Biochemist: This site mixes exposed hydrocarbon with charged and amide side chains, so a binder has to cover the greasy parts without stranding the polar ones. The target is a metallo-beta-lactamase domain-containing protein from unclassified Acidobacteriota, and the binder is a nanobody, numbered sequentially along its chain.

Target sequence: MRLIPIPAAHTDGDTLIHFTRADAIMAGDFYRSTEYPNIDRNNGGSLKGMIDGLNAVIQLAGPATKIIPGHGDSADRTAVAAHRDMIVALRDKVAPLVRQGKTQEEVVAAKLTNEFDSKVTGATAMTGDRFVGQVYAELK

Starting nanobody: QVQLVESGGGLVQPRGSLRLSCAASGFTSSIYVMSWYRQAPGKEREMVSTIVLEIDRANYSDSVKGRFTISRDNAKNTVYLHMNSLKPEDTAVYYCNALAEGEYPWGQGTQVTVSS

This is the structural model for those sequences.
């Protein structure tokens, strides 16, 4: 068992746990397999740290590694990579709107998460809008 | 802090071979994973190979499996990417990355060009 600190992901104190013998990774709250992600910016979480944490999980995992999220059912490396790719895609859609001077209300109203709703188990407008707002706050 | 320096890039003919090196310095005892990534012009950076140091488990992307091998020299805190059967599609800047305690450093990159 190995504890690996991930700075400033969901919070500023996130840690993943690698069980080398069991071939399992406990990722904590920076990875969810249900709903859109949550960045607790008030407790030091960040979008960059969340992406770094997901990349760390992908690097540590082998093809058969079981990944235990903070919320939702266990996943594999392919699912974590798809989740990370969605987050990066949303960041890249929000960034130009921020540069254009759009407000947070305008960016959230664009419903950028709609194209991902069929791929996010338990997707809701509430968690999608929350996450886009958190991405906006990081990039502004 | 951990610092990473890549070397060994260059121009090579198709079906040729090349060895990249990534030398780690600083707090190297904190490193859990060392990885190679690459980025071709106009493309996203993609994983090439990883090695989990505690268990010597190597992983490879499907595009390089069977052609590339990751290895390490523990005495020198260095990992290598042995690239064989090179193709024009392998042309990219190759980056070294480490997962270390509390940090996630990248090297500066080394250019690999496979001529047509």
């Amino acid at each position: 068992m190995r504890l690996i600190p991930i700075p400033a992901a969901h919070t500023d104190g996130d840690t993943l746990i690698h069980f080398t013998r069991a071939d399992a990774i406990m990722a904590g709250d920076f990875y969810r397999s249900t709903e859109y992600p949550n960045i607790d910016r008030n407790n030091g979480g960040s979008l960059k740290g969340m992406i770094d944490g997901l990349n760390a999980v992908i690097q540590l995992a082998g093809p058969a590694t079981k990944i235990i999220p903070g919320h939702g059912d266990s996943a594999d490396r392919t699912a974590v990579a798809a989740h990370r790719d969605m987050i990066v895609a949303l960041r890249d859609k929000v960034a130009p709107l921020v540069r254009q001077g759009k407000t947070q209300e305008e960016v959230v109203a664009a419903k950028l998460t709609n194209e991902f709703d069929s791929k996010v188990t338990g997707a809701t407008a509430m968690t999608g809008d929350r996450f886009v707002g958190q991405v906006y706050a990081e990039l502004k | 802090q951990v610092q990473l320096v890549e070397s060994g890039g260059g121009l090579v003919q198709p079906r040729g071979s090349l060895r990249l090196s990534c030398a780690a310095s600083g707090f190297t005892s904190s490193i859990y994973v060392m990885s190679w990534y690459r980025q071709a012009p106009g493309k996203e950076r993609e994983m090439v190979s990883t090695i989990v140091l505690e268990i010597d488990r190597a992983n490879y992307s499907d595009s390089v499996k069977g052609r590339f091998t990751i290895s390490r020299d523990n005495a020198k805190n260095t990992v290598y990417l042995h690239m064989n059967s090179l193709k024009p599609e392998d042309t990219a800047v190759y980056y070294c990355n480490a997962l270390a305690e509390g940090e996630y450093p990248w090297g500066q990159g080394t250019q690999v060009t496979v001529s047509s």

How do they meet?

Structural biologist: Every structure and outcome here is computed, and none is measured. The nanobody's CDR1 and CDR3 cover target Ile4 and Leu60, CDR2 pairs charges with target Arg2 and Asp23, and several side chains hydrogen-bond to Gln59 on a target helix.

Biochemist: What does E54R/R57Y do in CDR2?

Structural biologist: Predicted affinity decreases sharply. Originally, Glu54 forms a salt bridge with target Arg2, while Arg57 pairs with target Asp23, hydrogen-bonds to the Leu60 backbone and rests on Gly62. The mutant has no reliable pose. It removes both complementary charges and may repel Arg2, though neither replacement is tested alone.

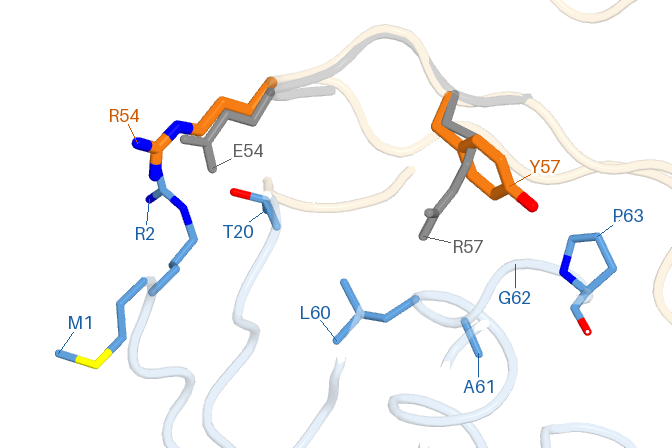
E54R/R57Y is laid onto the earlier pose near target Arg2 and Leu60, with old side chains gray, new ones orange and target residues blue. Dashes in these pictures mark polar contacts in a single prediction; the text counts only contacts that most of the models share.

Biochemist: And Y32L, in CDR1?

Structural biologist: It is predicted to bind far worse. Tyr32 lies against Arg2 and Ile4 on a target strand, and with leucine the nanobody cannot be placed confidently. Perhaps a branched side chain cannot cover that strand as a flat ring does.

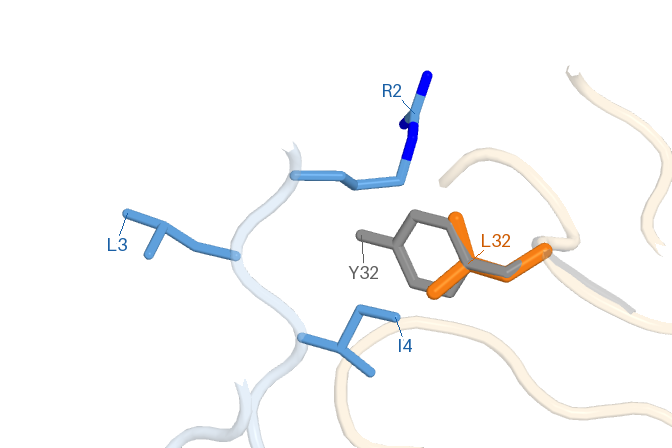
Y32L is overlaid on the earlier pose beside target Arg2 and Ile4.

Biochemist: What about L99T in CDR3?

Structural biologist: That is a large predicted loss. Leu99 sits among target Ile4, Ala56 and Leu60, whereas the mutant's position is uncertain. Threonine is probably too short and polar for this hydrophobic patch.

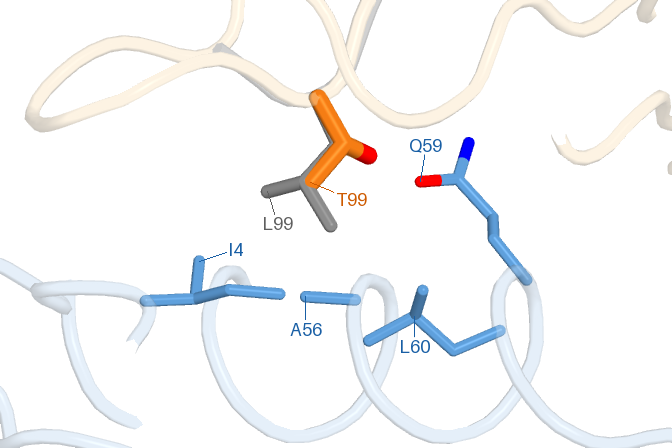
L99T is overlaid on the earlier pose among target Ile4, Ala56 and Leu60.

Biochemist: How does Y32F fare?

Structural biologist: Predicted affinity increases, and this becomes the working design. Phe32 keeps the contact with target Ile4 but leaves Arg2. Elsewhere, binder Gly102 gains a backbone-to-backbone hydrogen bond with target Pro5, and binder Tyr104 reaches target Pro7. Given the leucine result, the ring seems to matter more than the hydroxyl.

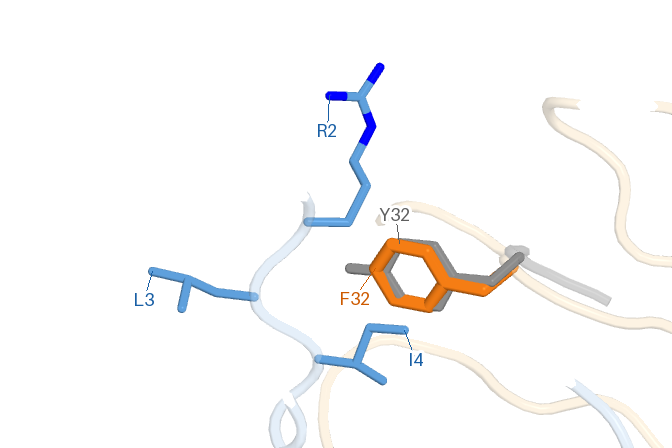
Y32F is shown beside target Arg2 and Ile4.

Biochemist: On that background, what about T50Y/E54Q/G102V/Y104Q?

Structural biologist: The combination is predicted to be severely damaging, with no dependable pose. In the working design, Thr50 touches target Gln59, and Tyr104 spans target Pro7, Asp52, Asn55, Ala56 and Gln59. Losing that ring, crowding Gln59, breaking the Arg2 salt bridge or restricting the binder's backbone at Gly102 could each contribute.

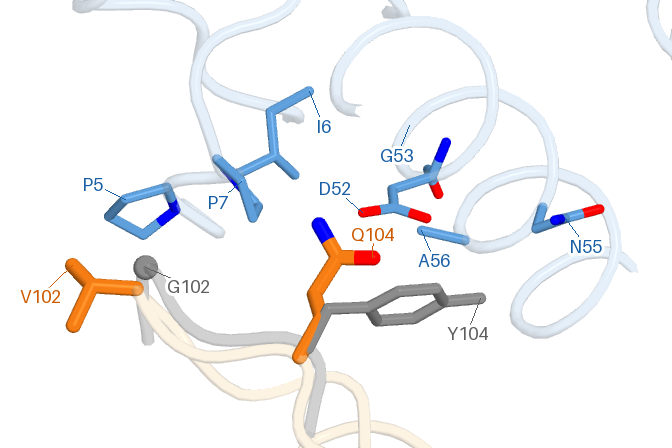
G102V/Y104Q is overlaid on the earlier pose near target Pro5, Pro7 and Asn55.

Biochemist: And F32V/G102N?

Structural biologist: It is far inferior by the score, and its contacts are unresolved. Valine removes the ring from target Ile4, while asparagine may disturb the backbone bond to target Pro5. The effects cannot be separated.

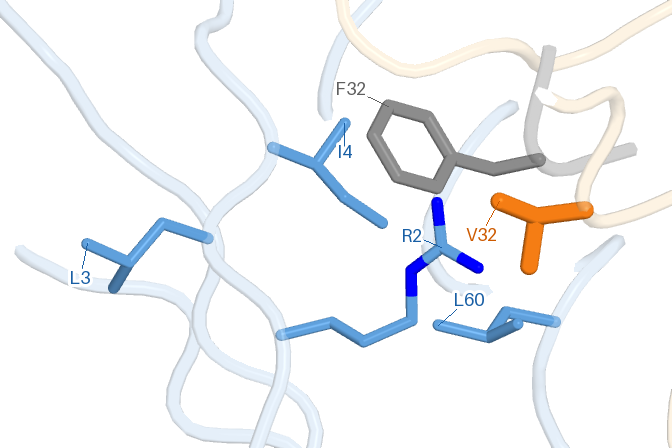
F32V is shown near target Arg2, Ile4 and Leu60.

Biochemist: What happens with A100S/E101A in CDR3?

Structural biologist: It is predicted to be tolerated, with no clear change, so the working design stays. Ala100 grazes target Pro5, whereas Ser100 grazes Ile4. Ala101 touches Pro5 as glutamate does, suggesting that this contact needs no charge. Binder Phe32 gains target Arg2, but Ser35 loses its hydrogen bond to target Gln59, and Tyr104 leaves target Pro7.

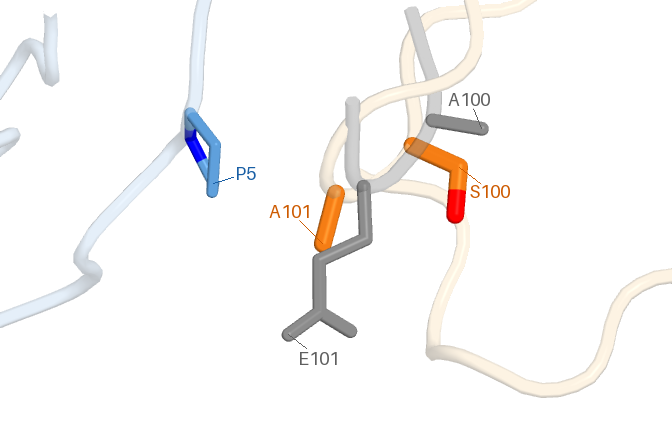
A100S/E101A is shown beside target Pro5.

Biochemist: How about F32L/E54V/R57F/Y104E?

Structural biologist: Predicted affinity decreases greatly, and no convincing complex emerges. The binder gives up its salt bridges to target Arg2 and Asp23 and its rings on the strand and helix. The new Glu104 might also repel target Asp52.

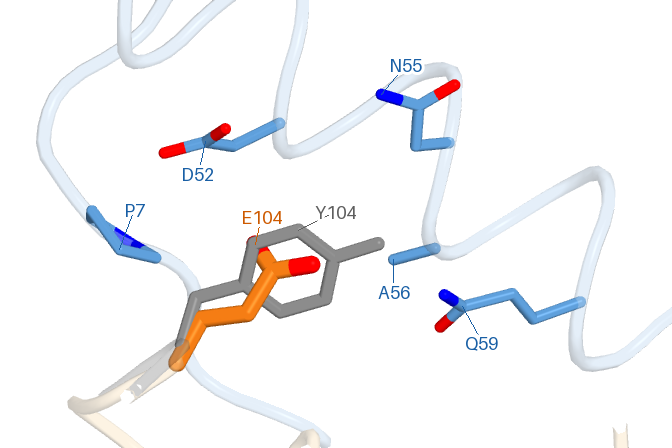
Y104E is overlaid on the earlier pose near target Asp52, Asn55 and Gln59.

Biochemist: And T50V/Y104G?

Structural biologist: This mutant is predicted to bind much worse, with no trustworthy placement. Both original residues contact target Gln59. Valine roughly keeps threonine's shape, so stripping the ring from the helix is the likelier cause, though that is not isolated.

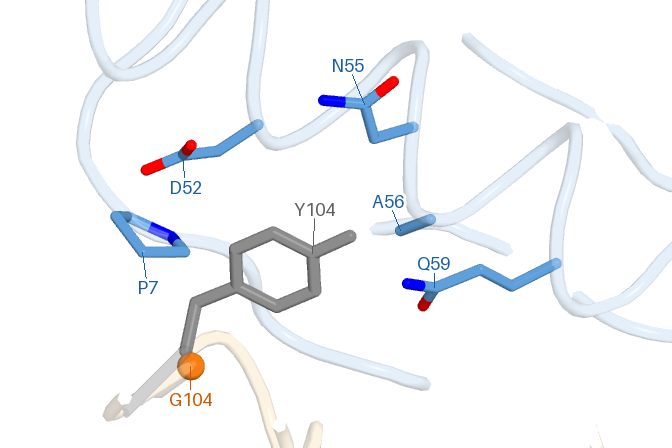
Y104G is overlaid on the earlier pose near target Ala56 and Gln59.

Biochemist: What does E54D do alone?

Structural biologist: Predicted affinity is essentially unchanged, and Glu54 stays. Aspartate keeps both the packing and the salt bridge with target Arg2, so either acid apparently reaches.

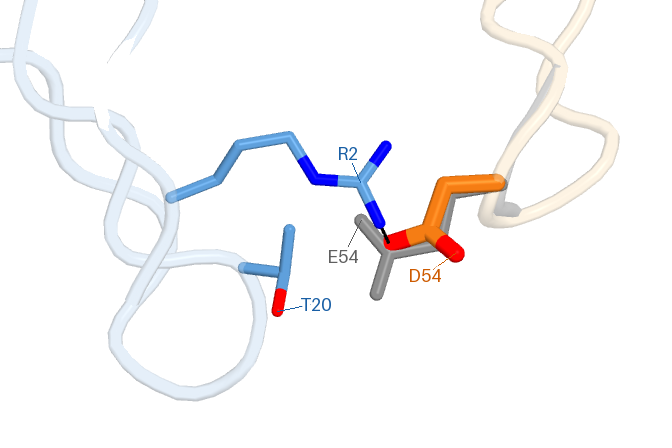
E54D is shown with target Arg2 and Thr20.

Biochemist: What about F32Y/A100S/E101A/Y104F?

Structural biologist: It is about level by the score and is not adopted. Tyr32 adds target Arg2 to its Ile4 contact, Ser100 brushes target Ile4 instead of Pro5, and Ala101 stays on Pro5. Phe104 loses target Pro7 and the hydrogen bond to Gln59 but still covers the helix, which suggests that this hydroxyl is dispensable.

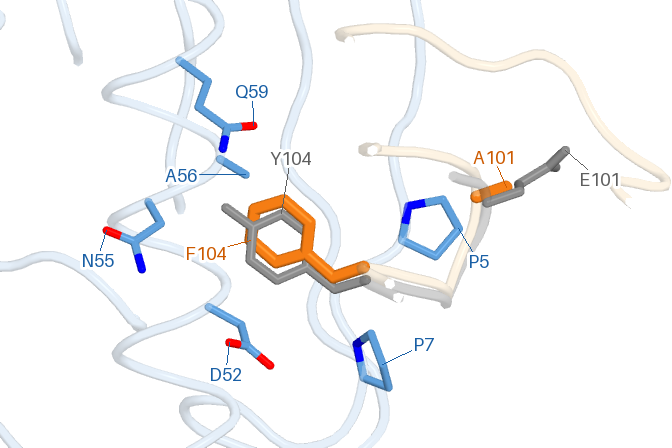
E101A/Y104F is shown with target Pro5, Asn55 and Gln59.

Biochemist: And V33I/V52T/E54W/R57H?

Structural biologist: A heavy predicted loss follows, leaving the pose undetermined. Binder Val33 and Val52 both lean on target Leu60, where added bulk or polarity may fit poorly. Removing the salt bridges to target Arg2 and Asp23 could also explain it.

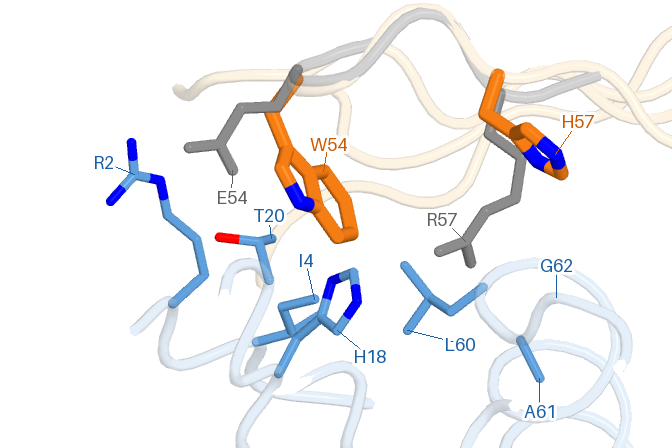
E54W/R57H is overlaid on the earlier pose near target Arg2, Thr20 and Leu60.

Biochemist: How does A58K/E101A compare?

Structural biologist: It is predicted to be advantageous, and both replacements enter the working design. Binder position 58, in CDR2, has no lasting target contact as alanine or lysine. Ala101 keeps the contact with target Pro5, and binder Arg57 gains target Ala61. These small differences do not really explain the improvement.

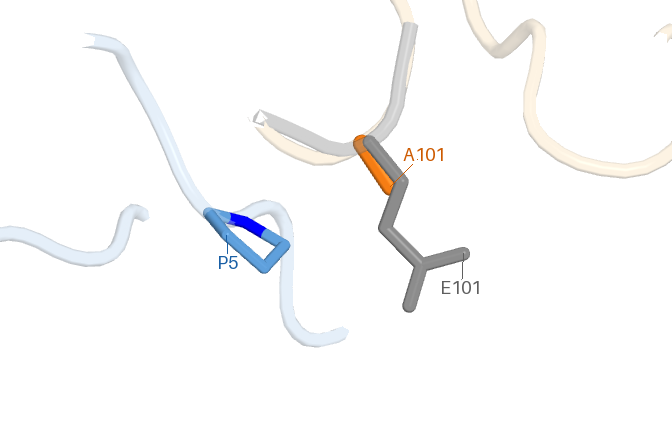
E101A is shown against target Pro5.

Biochemist: What does E54D do on this background?

Structural biologist: There is no clear predicted gain or loss, so it is not kept. Asp54 preserves glutamate's packing and charge pairing with target Arg2, and binder Val33 picks up a contact with target Gln59.

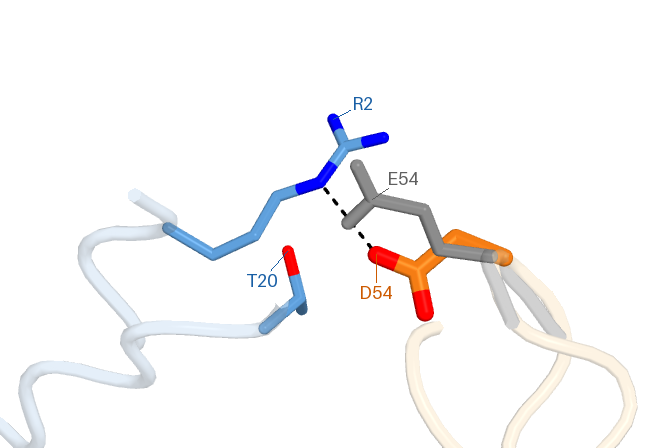
E54D is shown beside target Arg2 and Thr20.

Biochemist: And Y104R?

Structural biologist: Predicted affinity decreases. Here Tyr104 lies across target Asp52, Ala56 and Gln59, whereas arginine lies on Asn55 and Ala56, keeping the Gln59 hydrogen bond. Binder Val33 gains contact with Gln59, but Tyr37 and Thr50 lose theirs, and Arg57 leaves target Ala61. A flexible, charged chain seems to seat against this helix less well than a ring.

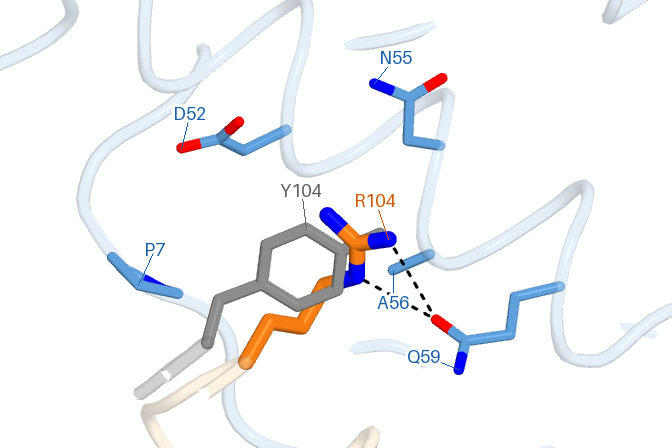
Y104R is shown with target Asp52, Asn55, Ala56 and Gln59.

Biochemist: What about V33A/E54D/D56G/Y104F?

Structural biologist: It is predicted to bind better and becomes the working design. Where Val33 presses on target Leu60, Ala33 only skims it and Gln59. Asp54 retains the salt bridge to target Arg2 with less packing, and binder position 56 has no steady contact either way. Phe104 drops the Gln59 hydrogen bond and adds target Asn55. Binder Asn59 exchanges a hydrogen bond with target Arg77 for one to the backbone of target Gln59. No single replacement can take the credit.

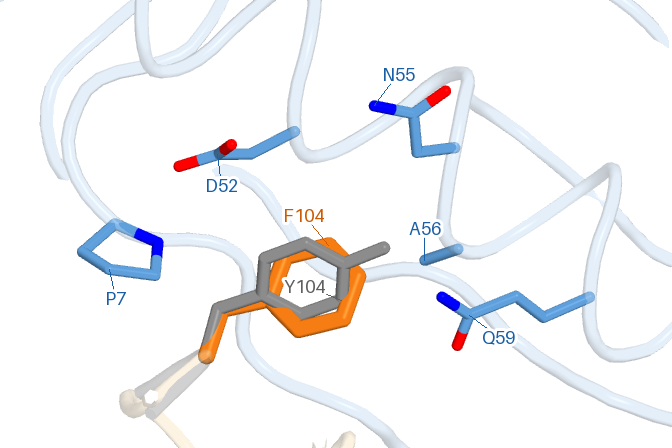
Y104F is shown against target Asp52, Asn55, Ala56 and Gln59.

Biochemist: And I55M/R57P/N59G/A101W?

Structural biologist: It is predicted to be very damaging, with no credible pose. In the working design, Ile55 touches target Thr20 and Ala101 grazes target Pro5, so reshaping either could matter. Proline and glycine also remove the binder side chains that hold target Asp23 and the backbone from Gln59 to Ala61, plausibly unmooring CDR2.

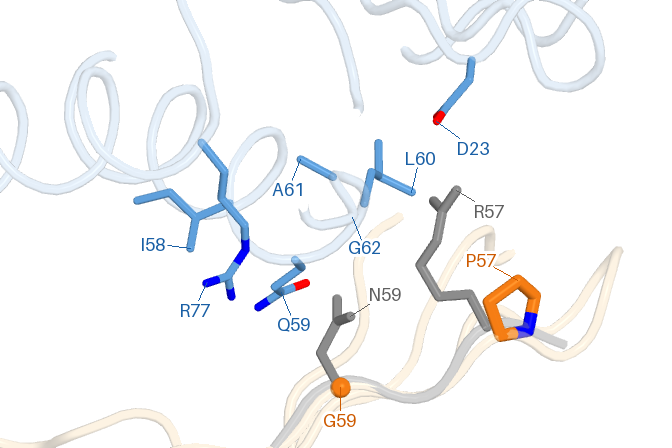
R57P/N59G is overlaid on the earlier pose near target Asp23, Gln59, Leu60 and Ala61.

Biochemist: Which design is best overall?

Structural biologist: The one carrying Y32F/V33A/E54D/D56G/A58K/E101A/Y104F. It is far superior to the start by the score, with a confidently predicted interface.

Its sequence: QVQLVESGGGLVQPRGSLRLSCAASGFTSSIFAMSWYRQAPGKEREMVSTIVLDIGRKNYSDSVKGRFTISRDNAKNTVYLHMNSLKPEDTAVYYCNALAAGEFPWGQGTQVTVSS

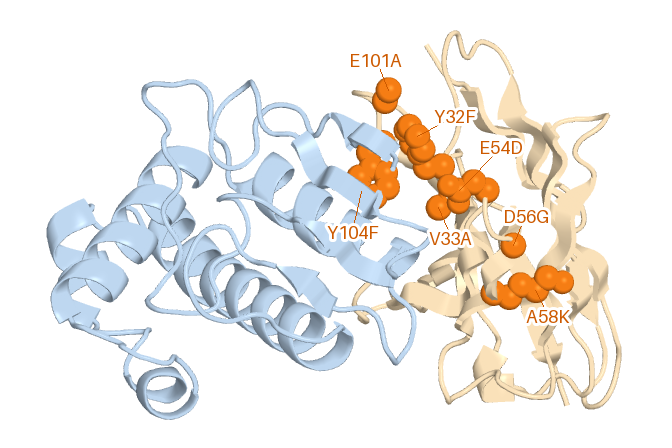
The whole final complex shows the target in pale blue, the binder in pale orange and side chains that differ from the start as orange spheres.

Biochemist: So what does this target want from a binder?

Structural biologist: The predictions favor an aromatic ring at binder position 32 against target Ile4, preferably phenylalanine, and phenylalanine or tyrosine at 104 along the helix. Between them, Leu99 covers the hydrophobic patch. In CDR2, they favor either acid at 54 facing target Arg2, and Arg57 facing target Asp23, although those charges are only ever removed alongside other changes.

The best model also keeps binder Ser35, Tyr37 and Asn97 hydrogen-bonded to target Gln59, with Thr50 alongside, while binder Asn59 and Gly102 bond to the target's backbone. Alanine suffices at binder positions 33 and 101. The predictions argue against nonaromatic residues at 32 or 104, a small polar residue at 99, and combinations that discard the CDR2 salt bridges.